Fitting an antibody to a mixed surface on an ABM domain protein

Leucine, valine, methionine and phenylalanine lie beside charged side chains at this site, spread over helices, strands and a loop. A binder has to cover the greasy patches without burying the charges unpartnered. The target was the ABM domain-containing protein from Simonsiella muelleri, and the binder was an antibody Fv. Every structure and binding effect described here was computed, and none was measured.

Target sequence: MIGAVSDCSVPLENQAEFEKLMSDFIRYTRRQPGCIYYDFGRVAGNSTQYIVVQKWATEADLENYLADPEFRLKVMKIIKLAKDLLAVETFNLLI

Starting antibody: VH: QVQLVQSGAEVKKPGSSVKVSCKASGGSSSTRGISWVRQAPGQGLEWMGSIGSLTGITNYAQKFQGRVTITADESTSTAYMELSSLRSEDTAVYYCARRTFTSLDHWGQGTLVTVSS VL: DIQMTQSPSSVSASVGDRVTITCRASQGVYLWLNWYQQKPGKAPKLLIYAFSNLQSGVPSRFSGSGSGTDFTLTISSLQPEDFATYYCQQLRRGGTFGQGTKVEIK

The two are predicted to dock like this:
Amino acid sequence: MIGAVSDCSVPLENQAEFEKLMSDFIRYTRRQPGCIYYDFGRVAGNSTQYIVVQKWATEADLENYLADPEFRLKVMKIIKLAKDLLAVETFNLLI
Amino acid sequence: QVQLVQSGAEVKKPGSSVKVSCKASGGSSSTRGISWVRQAPGQGLEWMGSIGSLTGITNYAQKFQGRVTITADESTSTAYMELSSLRSEDTAVYYCARRTFTSLDHWGQGTLVTVSS
Amino acid sequence: DIQMTQSPSSVSASVGDRVTITCRASQGVYLWLNWYQQKPGKAPKLLIYAFSNLQSGVPSRFSGSGSGTDFTLTISSLQPEDFATYYCQQLRRGGTFGQGTKVEIK
């Protein structure tokens, strides 16, 4: 199984639109083969910081998701609302 | 406005090590997603490795595996790249760059490391 | 490792010329294809990210296109300040660069 984490900073004025686009993106992502979960939340004590957590059945499932043109179309809309969207960090889940 | 300021030029002997620093300021997290890229005189850009902002997971180019160590100190907003067992072909300008989801969007000024006997 | 093959290695062009630089990846890089400009003695500068998106402050004469493994940087009308070396880079796995393309004054 593959875990993934990422974070981003979203200016206060963009947060309503960001959360709206993220809801659509999460719905799309959760339907992808091998997506076990995909959730996001605001960091406690930091009003502009969000964390995304993911779990995927296999590396191949994650690869197929990233290769999907729909992924690009949706994520590029979200990137425009964030100041600092950082690289996704992946790891093997042992348990 | 993210800014990356690197340590000064160094002259090293073959077989020694060098540690280049990259101090980040502005933007969100200062050491988040730092990559290291070098450029030998008259040559192209060569990716060396990166460190992840959340987990601290390092990823090294196969060529440098075992010789490079990338670290970050969040308390000082500084990332480091250490290259050991230096050879004359390691003479290069070493850049740090901030990695975003898509790209390397901000770069340090570069650090010249000269390896000579 | 994903290998990046960039061509041509150099181009001699005049101001106003259309310049096209190509980049081929050894395997799919999805959205993780970028273009950088580098002038002598300077750090690289991001021009285009996610293969077709213009970085803020980059003139509209620069454009990027492509898909899968084949990508193109185009300068529609070369200006004096565009004489530089251009690199493609993938960030899908690691961060491999192409060999570079030097754009020179004819």

HC and LC mark residues of the heavy and light chains, and residues without a prefix belong to the target. Numbering runs sequentially along each chain and follows no antibody convention.

In the starting model, the light chain lay against the helical surface, including E63, L66, F71, R72 and M76. The heavy chain met the loop from D84 to V88 and the strand residues V5, D7 and E89. Each design was built on the incumbent, the best sequence so far, and compared with it.

1. HC R98Y replaced a CDR-H3 arginine that had no lasting contact with the target. The modelled interaction was essentially unchanged, and the starting antibody remained the incumbent. Tyrosine found no partner either, which probably explains why trading a charge for a ring mattered so little.

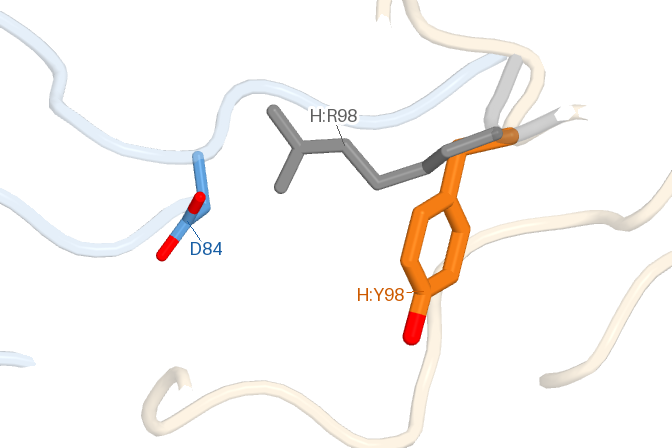
HC R98Y is shown near target D84, with the old side chain in gray, the new one in orange and the target's residues in blue. Only one of the repeated predictions is pictured each time, with dashes for its possible hydrogen bonds; a bond that most other predictions lack is treated as absent in the text.

2. HC S30H + LC R92F changed a CDR-H1 serine with no regular partner and a CDR-L3 arginine that formed a salt bridge with E63. The modelled interaction got stronger, and both swaps were carried forward. LC F92 rested against E63 and L66, while HC H30 made no persistent contact. Elsewhere, HC S53 reached L86 and LC N53 reached M76, though LC L31 drew back from R72. Covering a leucine may have been worth more than an exposed ion pair, but this design alone could not divide the credit.

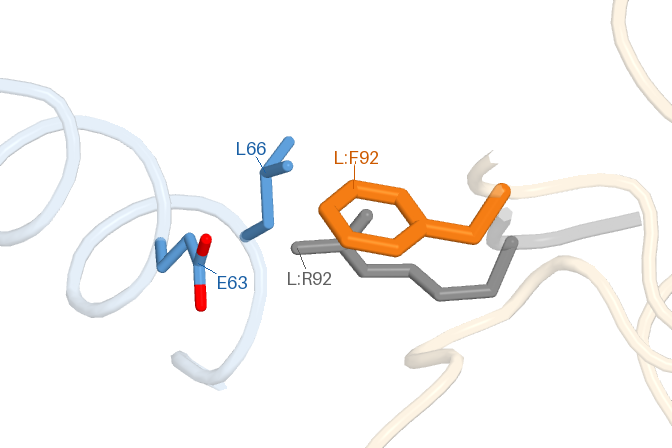
LC R92F is shown with target E63 and L66.

3. HC D105K + LC F51W reversed a CDR-H3 charge that had no stable target partner and enlarged a CDR-L2 ring lying against R72. With this pair the modelled interaction strengthened, making it the new incumbent. LC W51 stayed against R72, and HC K105 remained unengaged. HC R32 recovered its starting contacts with D7 and L86, while HC S28 lost some contact with D84. Tryptophan offers arginine a broader, more electron-rich face, a plausible benefit, although the charge reversal could also have contributed.

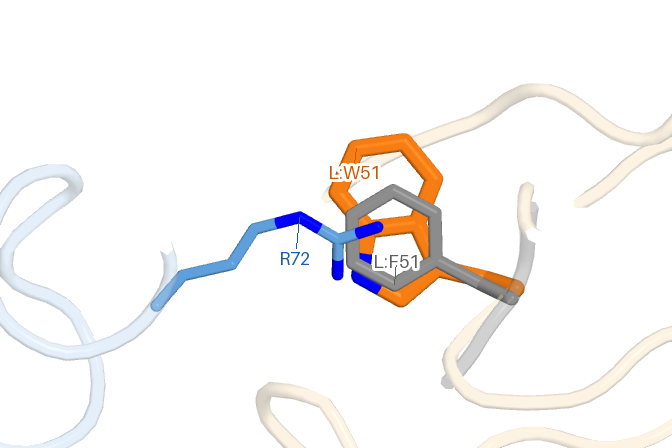
LC F51W is shown with target R72.

4. HC S53F + LC L31P altered both chains. The CDR-H2 serine had touched L86 and hydrogen-bonded to E89 and the backbone of A87, while the CDR-L1 leucine had only grazed F71, R72, V75 and M76. The modelled interaction became much weaker, and the pair was dropped. No reliable binding arrangement emerged, so the new contacts could not be read. Phenylalanine may have crowded a small polar niche, or proline may have distorted CDR-L1.

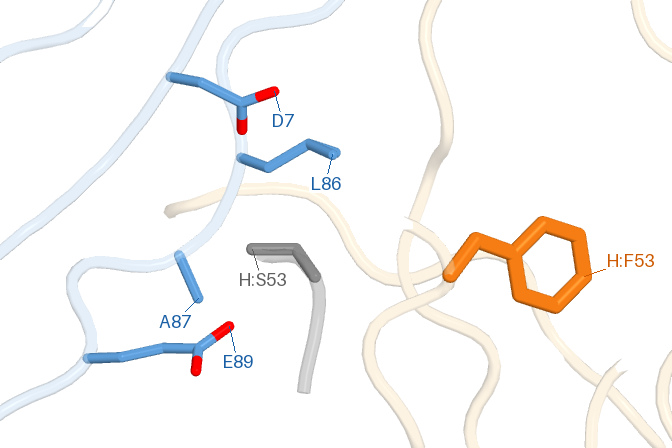
HC S53F is shown overlaid on the earlier design's pose, with target D7, L86, A87 and E89.

5. LC F92L put a branched aliphatic side chain in place of the ring that lay against E63 and L66. This single swap greatly weakened the modelled interaction and was not kept. Leucine held neither contact, and LC Y30 lost its hydrogen bond to E63. Being hydrophobic was evidently not enough here, and the reach and flat shape of the ring probably mattered.

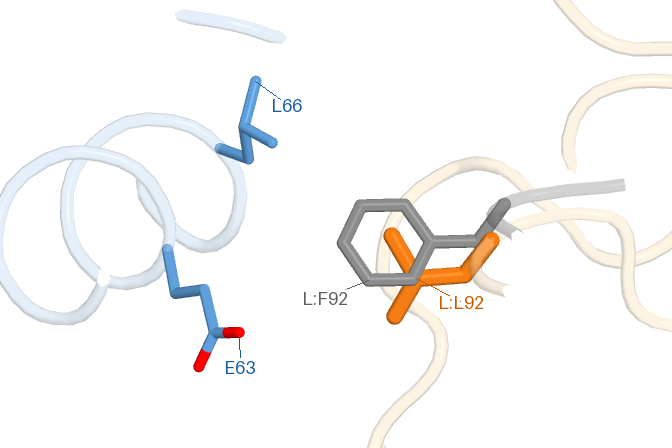
LC F92L is shown with target E63 and L66.

6. HC G52K + LC S52Y enlarged a CDR-H2 glycine that just brushed E89 and a CDR-L2 serine that hydrogen-bonded to R72. The modelled interaction got weaker, so the incumbent stood. Lysine lay against E89 without forming a salt bridge. Tyrosine only skimmed R72, and the hydrogen bonds to that arginine from LC N53 and the LC A50 backbone disappeared too. Disruption of this cluster was a likely cost, though the lysine's share was unknown.

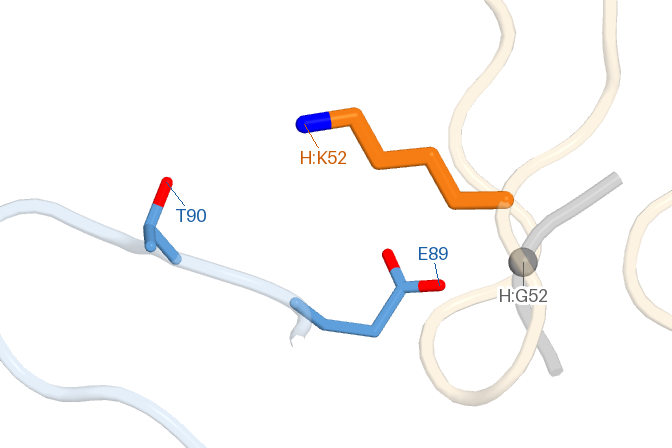
HC G52K is shown with target E89 and T90.

7. LC A50P + LC R93G changed an alanine that touched M76 and bonded to R72 through its backbone, along with an arginine that formed salt bridges with E59 and E63. The result was a far weaker modelled interaction, and neither swap was retained. Proline lost the bond to R72 and kept only slight contact with M76, and glycine replaced neither salt bridge. LC W51 picked up F71, V75 and M76, but HC F101 left I79 and LC Y30 left L66, among other changes. The new aromatic contacts apparently could not repay losses spread across the interface.

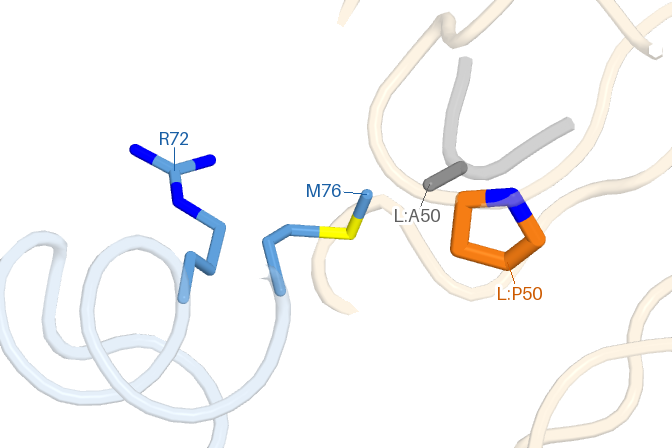
LC A50P is shown with target R72 and M76.

8. LC S52R exchanged the serine hydrogen-bonded to R72 for a long, positive side chain. The modelled interaction weakened sharply, and the swap was discarded. The new arginine settled on no partner. Across the interface, HC H30 and HC R32 lost L86, and HC R32 also lost its salt bridge with D7. Repulsion from R72 may have contributed, but since tyrosine had also failed to keep the hydrogen bond, the simpler inference was that this spot suited a small polar group.

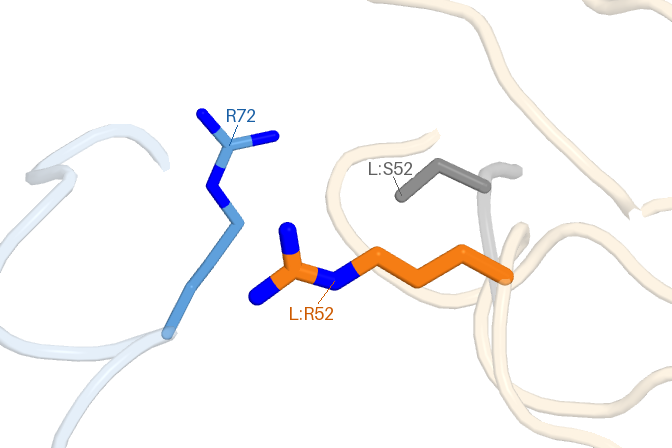
LC S52R is shown with target R72.

9. LC F92R restored the starting arginine in place of the phenylalanine against E63 and L66. The modelled interaction came out weaker, and phenylalanine stayed. The salt bridge with E63 returned, but the L66 contact went. In the heavy chain, HC H30 and HC S53 lost L86, and HC R32 replaced HC R98 as the ionic partner of D84. This reversal isolated the ring's benefit, which design 2 could not do. Both leucine and arginine missed L66, and the salt bridge may explain why arginine cost less.

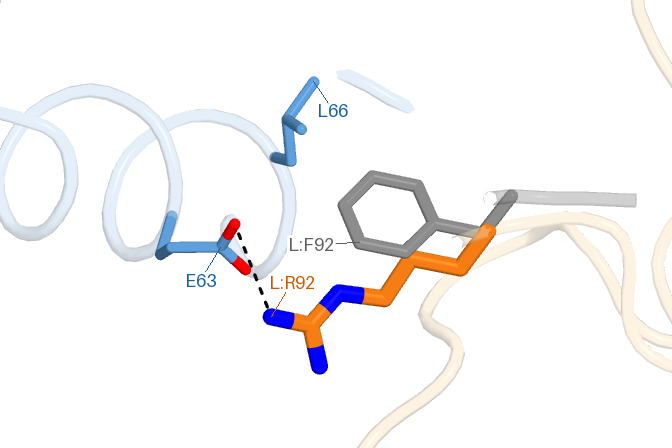
LC F92R is shown with target E63 and L66.

10. HC T58A trimmed a CDR-H2 threonine that had no sustained contact with the target. The modelled interaction got stronger, and this design became the incumbent. Alanine made no contact either. HC L54 shifted from S6 to E89 and HC R99 gained L86, while HC H30 lost L86 and HC S53 gave up a hydrogen bond to E89. These exchanges did not clearly explain the gain, which may have come from a subtle reseating of the loop.

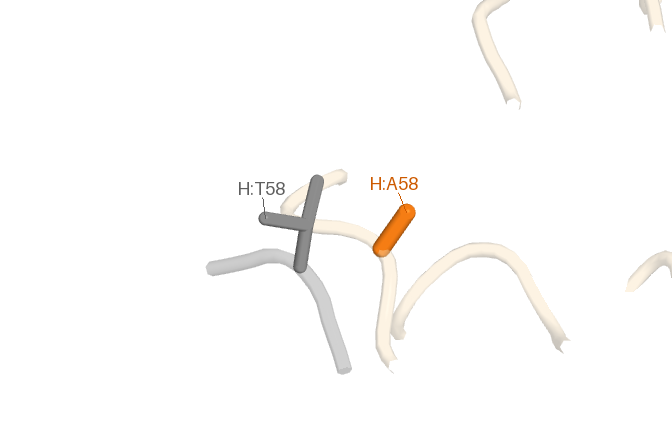
HC T58A is shown, with no target residue close enough to be drawn.

11. HC G52F placed a ring where glycine had only lightly touched E89. The modelled interaction was much weaker, and the incumbent was retained. Phenylalanine pressed against E89, HC L54 regained S6, and HC R99 lost L86. A nonpolar ring offers a carboxylate little, and any side chain here may crowd the loop or restrict a backbone shape that glycine allows.

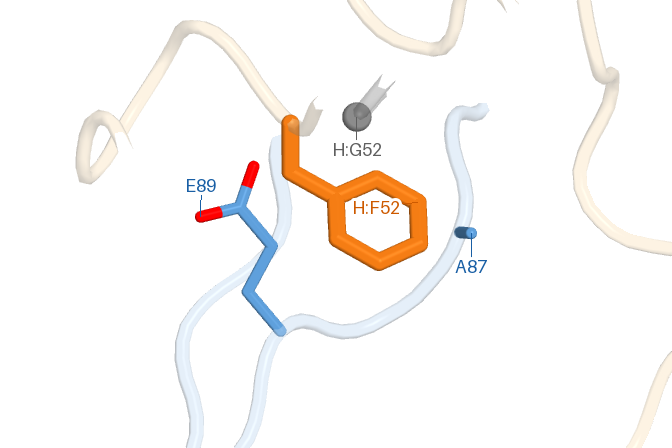
HC G52F is shown with target A87 and E89.

12. HC G52N + HC R99S changed the same glycine beside E89 and shortened a CDR-H3 arginine that lay along L86 and A87. Together they left the modelled interaction far weaker and were set aside. Asparagine touched and hydrogen-bonded to E89, whereas serine only grazed L85. HC F101 gained V88, but HC S28 and HC H30 both let go of D84. Losing the arginine's long stem may have loosened the hold on the target loop. Yet every design that replaced HC G52 had fared worse, so asparagine could have been at fault despite its new bond.

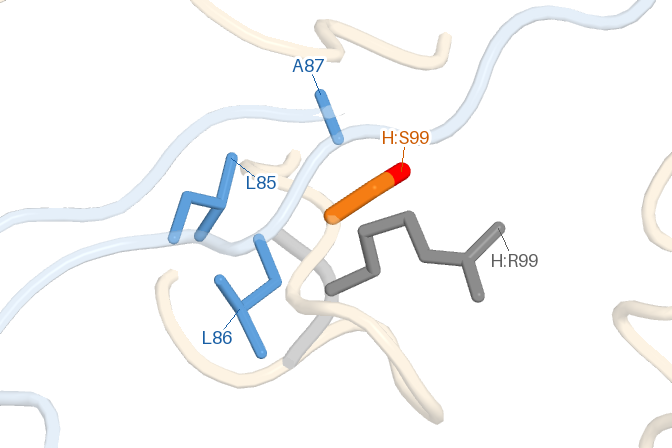
HC R99S is shown with target L85, L86 and A87.

13. HC T55Y + HC F101D replaced a threonine hydrogen-bonded to E89 and a CDR-H3 phenylalanine that nestled among V75, I79 and L85, its backbone bonded to that of L85. The modelled interaction weakened greatly, and the incumbent held. Tyrosine found no partner, and aspartate made only glancing contacts with I79 and the stretch from A82 to L86. The light chain gained contacts through LC L31 and LC N53 but lost others through LC Y30 and LC Y49. Putting a charge at a greasy patch was probably costly, though the lost E89 bond could also have mattered.

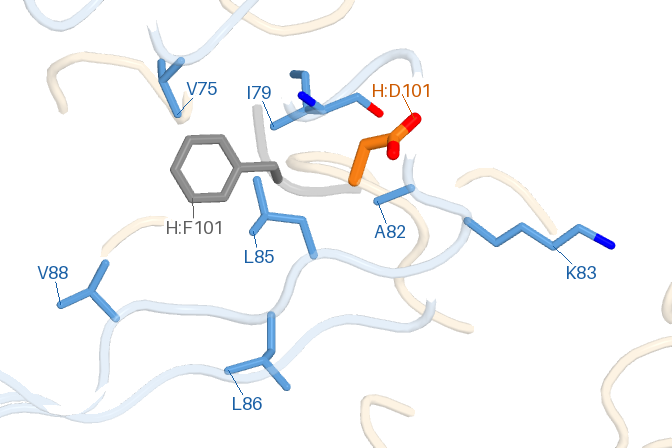
HC F101D is shown with target V75, I79, A82, K83, L85, L86 and V88.

14. HC F101L + LC F92R removed the ring among V75, I79 and L85 and the ring that now rested on L66 alone. A much weaker modelled interaction followed, and both phenylalanines were kept. Leucine touched I79, L85 and A87 and made backbone bonds with L85 and L86, but it missed V75. Arginine again paired with E63, while HC H30 lost D84 and HC R99 lost L86. LC F92R alone had cost less on an earlier incumbent, suggesting that leucine added to the loss by filling the patch less well.

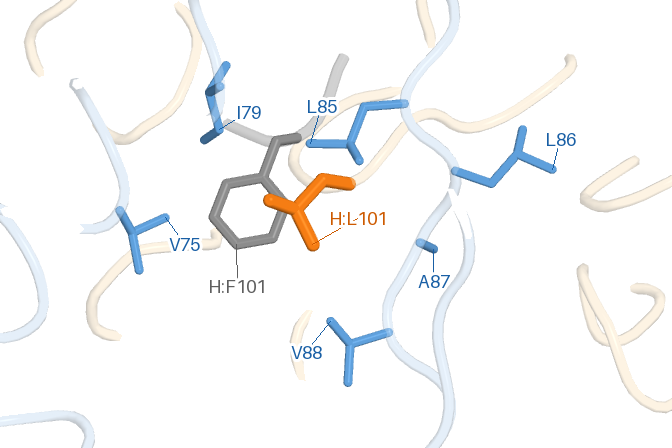
HC F101L is shown with target V75, I79, L85, L86, A87 and V88.

15. LC L31I + LC W51A changed the branching of a leucine against F71 and removed the indole against R72. The modelled interaction got far weaker, and neither swap was adopted. The antibody could no longer be placed dependably on the target. Stripping the aromatic cover from R72 was a plausible cause, but both designs that altered LC L31 had ended this way, so isoleucine could not be cleared.

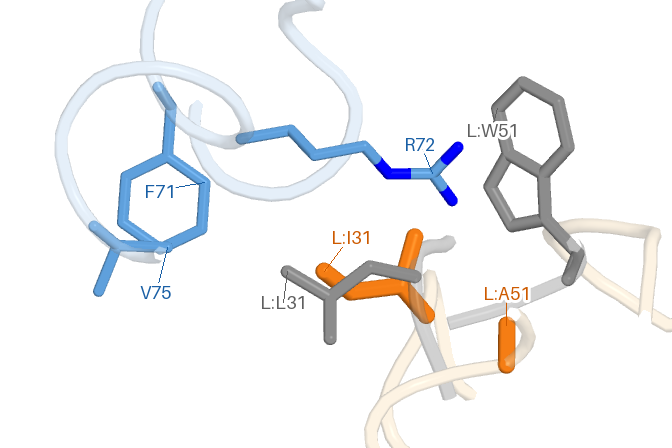
LC L31I + LC W51A is shown with target F71, R72 and V75.

The best overall was design 10, which carried HC S30H + HC T58A + HC D105K + LC F51W + LC R92F. Its modelled interaction was much stronger than that of the starting antibody, and its interface was predicted with confidence. In that model, HC H30 had come to touch and hydrogen-bond to D84.

Final antibody: VH: QVQLVQSGAEVKKPGSSVKVSCKASGGSSHTRGISWVRQAPGQGLEWMGSIGSLTGIANYAQKFQGRVTITADESTSTAYMELSSLRSEDTAVYYCARRTFTSLKHWGQGTLVTVSS VL: DIQMTQSPSSVSASVGDRVTITCRASQGVYLWLNWYQQKPGKAPKLLIYAWSNLQSGVPSRFSGSGSGTDFTLTISSLQPEDFATYYCQQLFRGGTFGQGTKVEIK

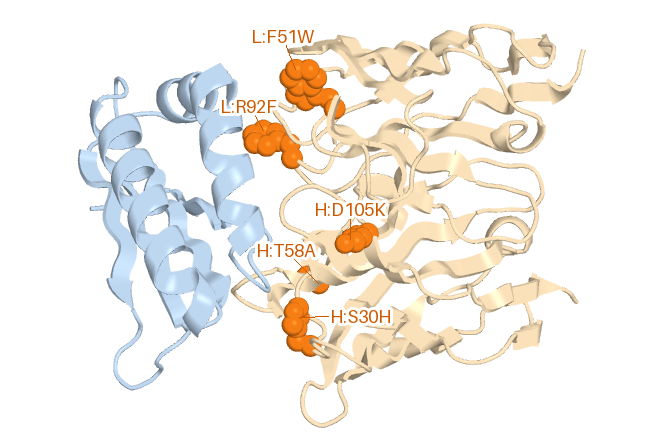
The whole final complex is shown with the target in pale blue, the binder in pale orange and the side chains that differ from the start as orange spheres.

For this target, the predictions favored aromatic rings at the main contact points: LC F92 on L66, HC F101 among V75, I79 and L85, and LC W51 against R72. The evidence was most direct for LC F92, since the other two were changed only in pairs. LC Y30, LC L31 and LC W32 covered L66, A67 and F71 between them, and LC Y49 and LC A50 covered M76.

Around the charges, the predictions favored compact hydrogen-bonding groups: LC S52, LC N53 and the LC A50 backbone at R72, HC S53 and HC T55 at E89, and HC S28 and HC H30 at D84. Arginines paired with acids at LC R93 (E59 and E63) and HC R32 (D7), while HC R99 lay along L86 and A87. Glycine was preferred at HC position 52 and alanine at HC position 58. The changes to avoid, by these predictions, were added bulk beside R72 or E89 where small residues sat, prolines at LC positions 31 and 50, and smaller or charged replacements for the rings, even when they brought a new salt bridge or hydrogen bond.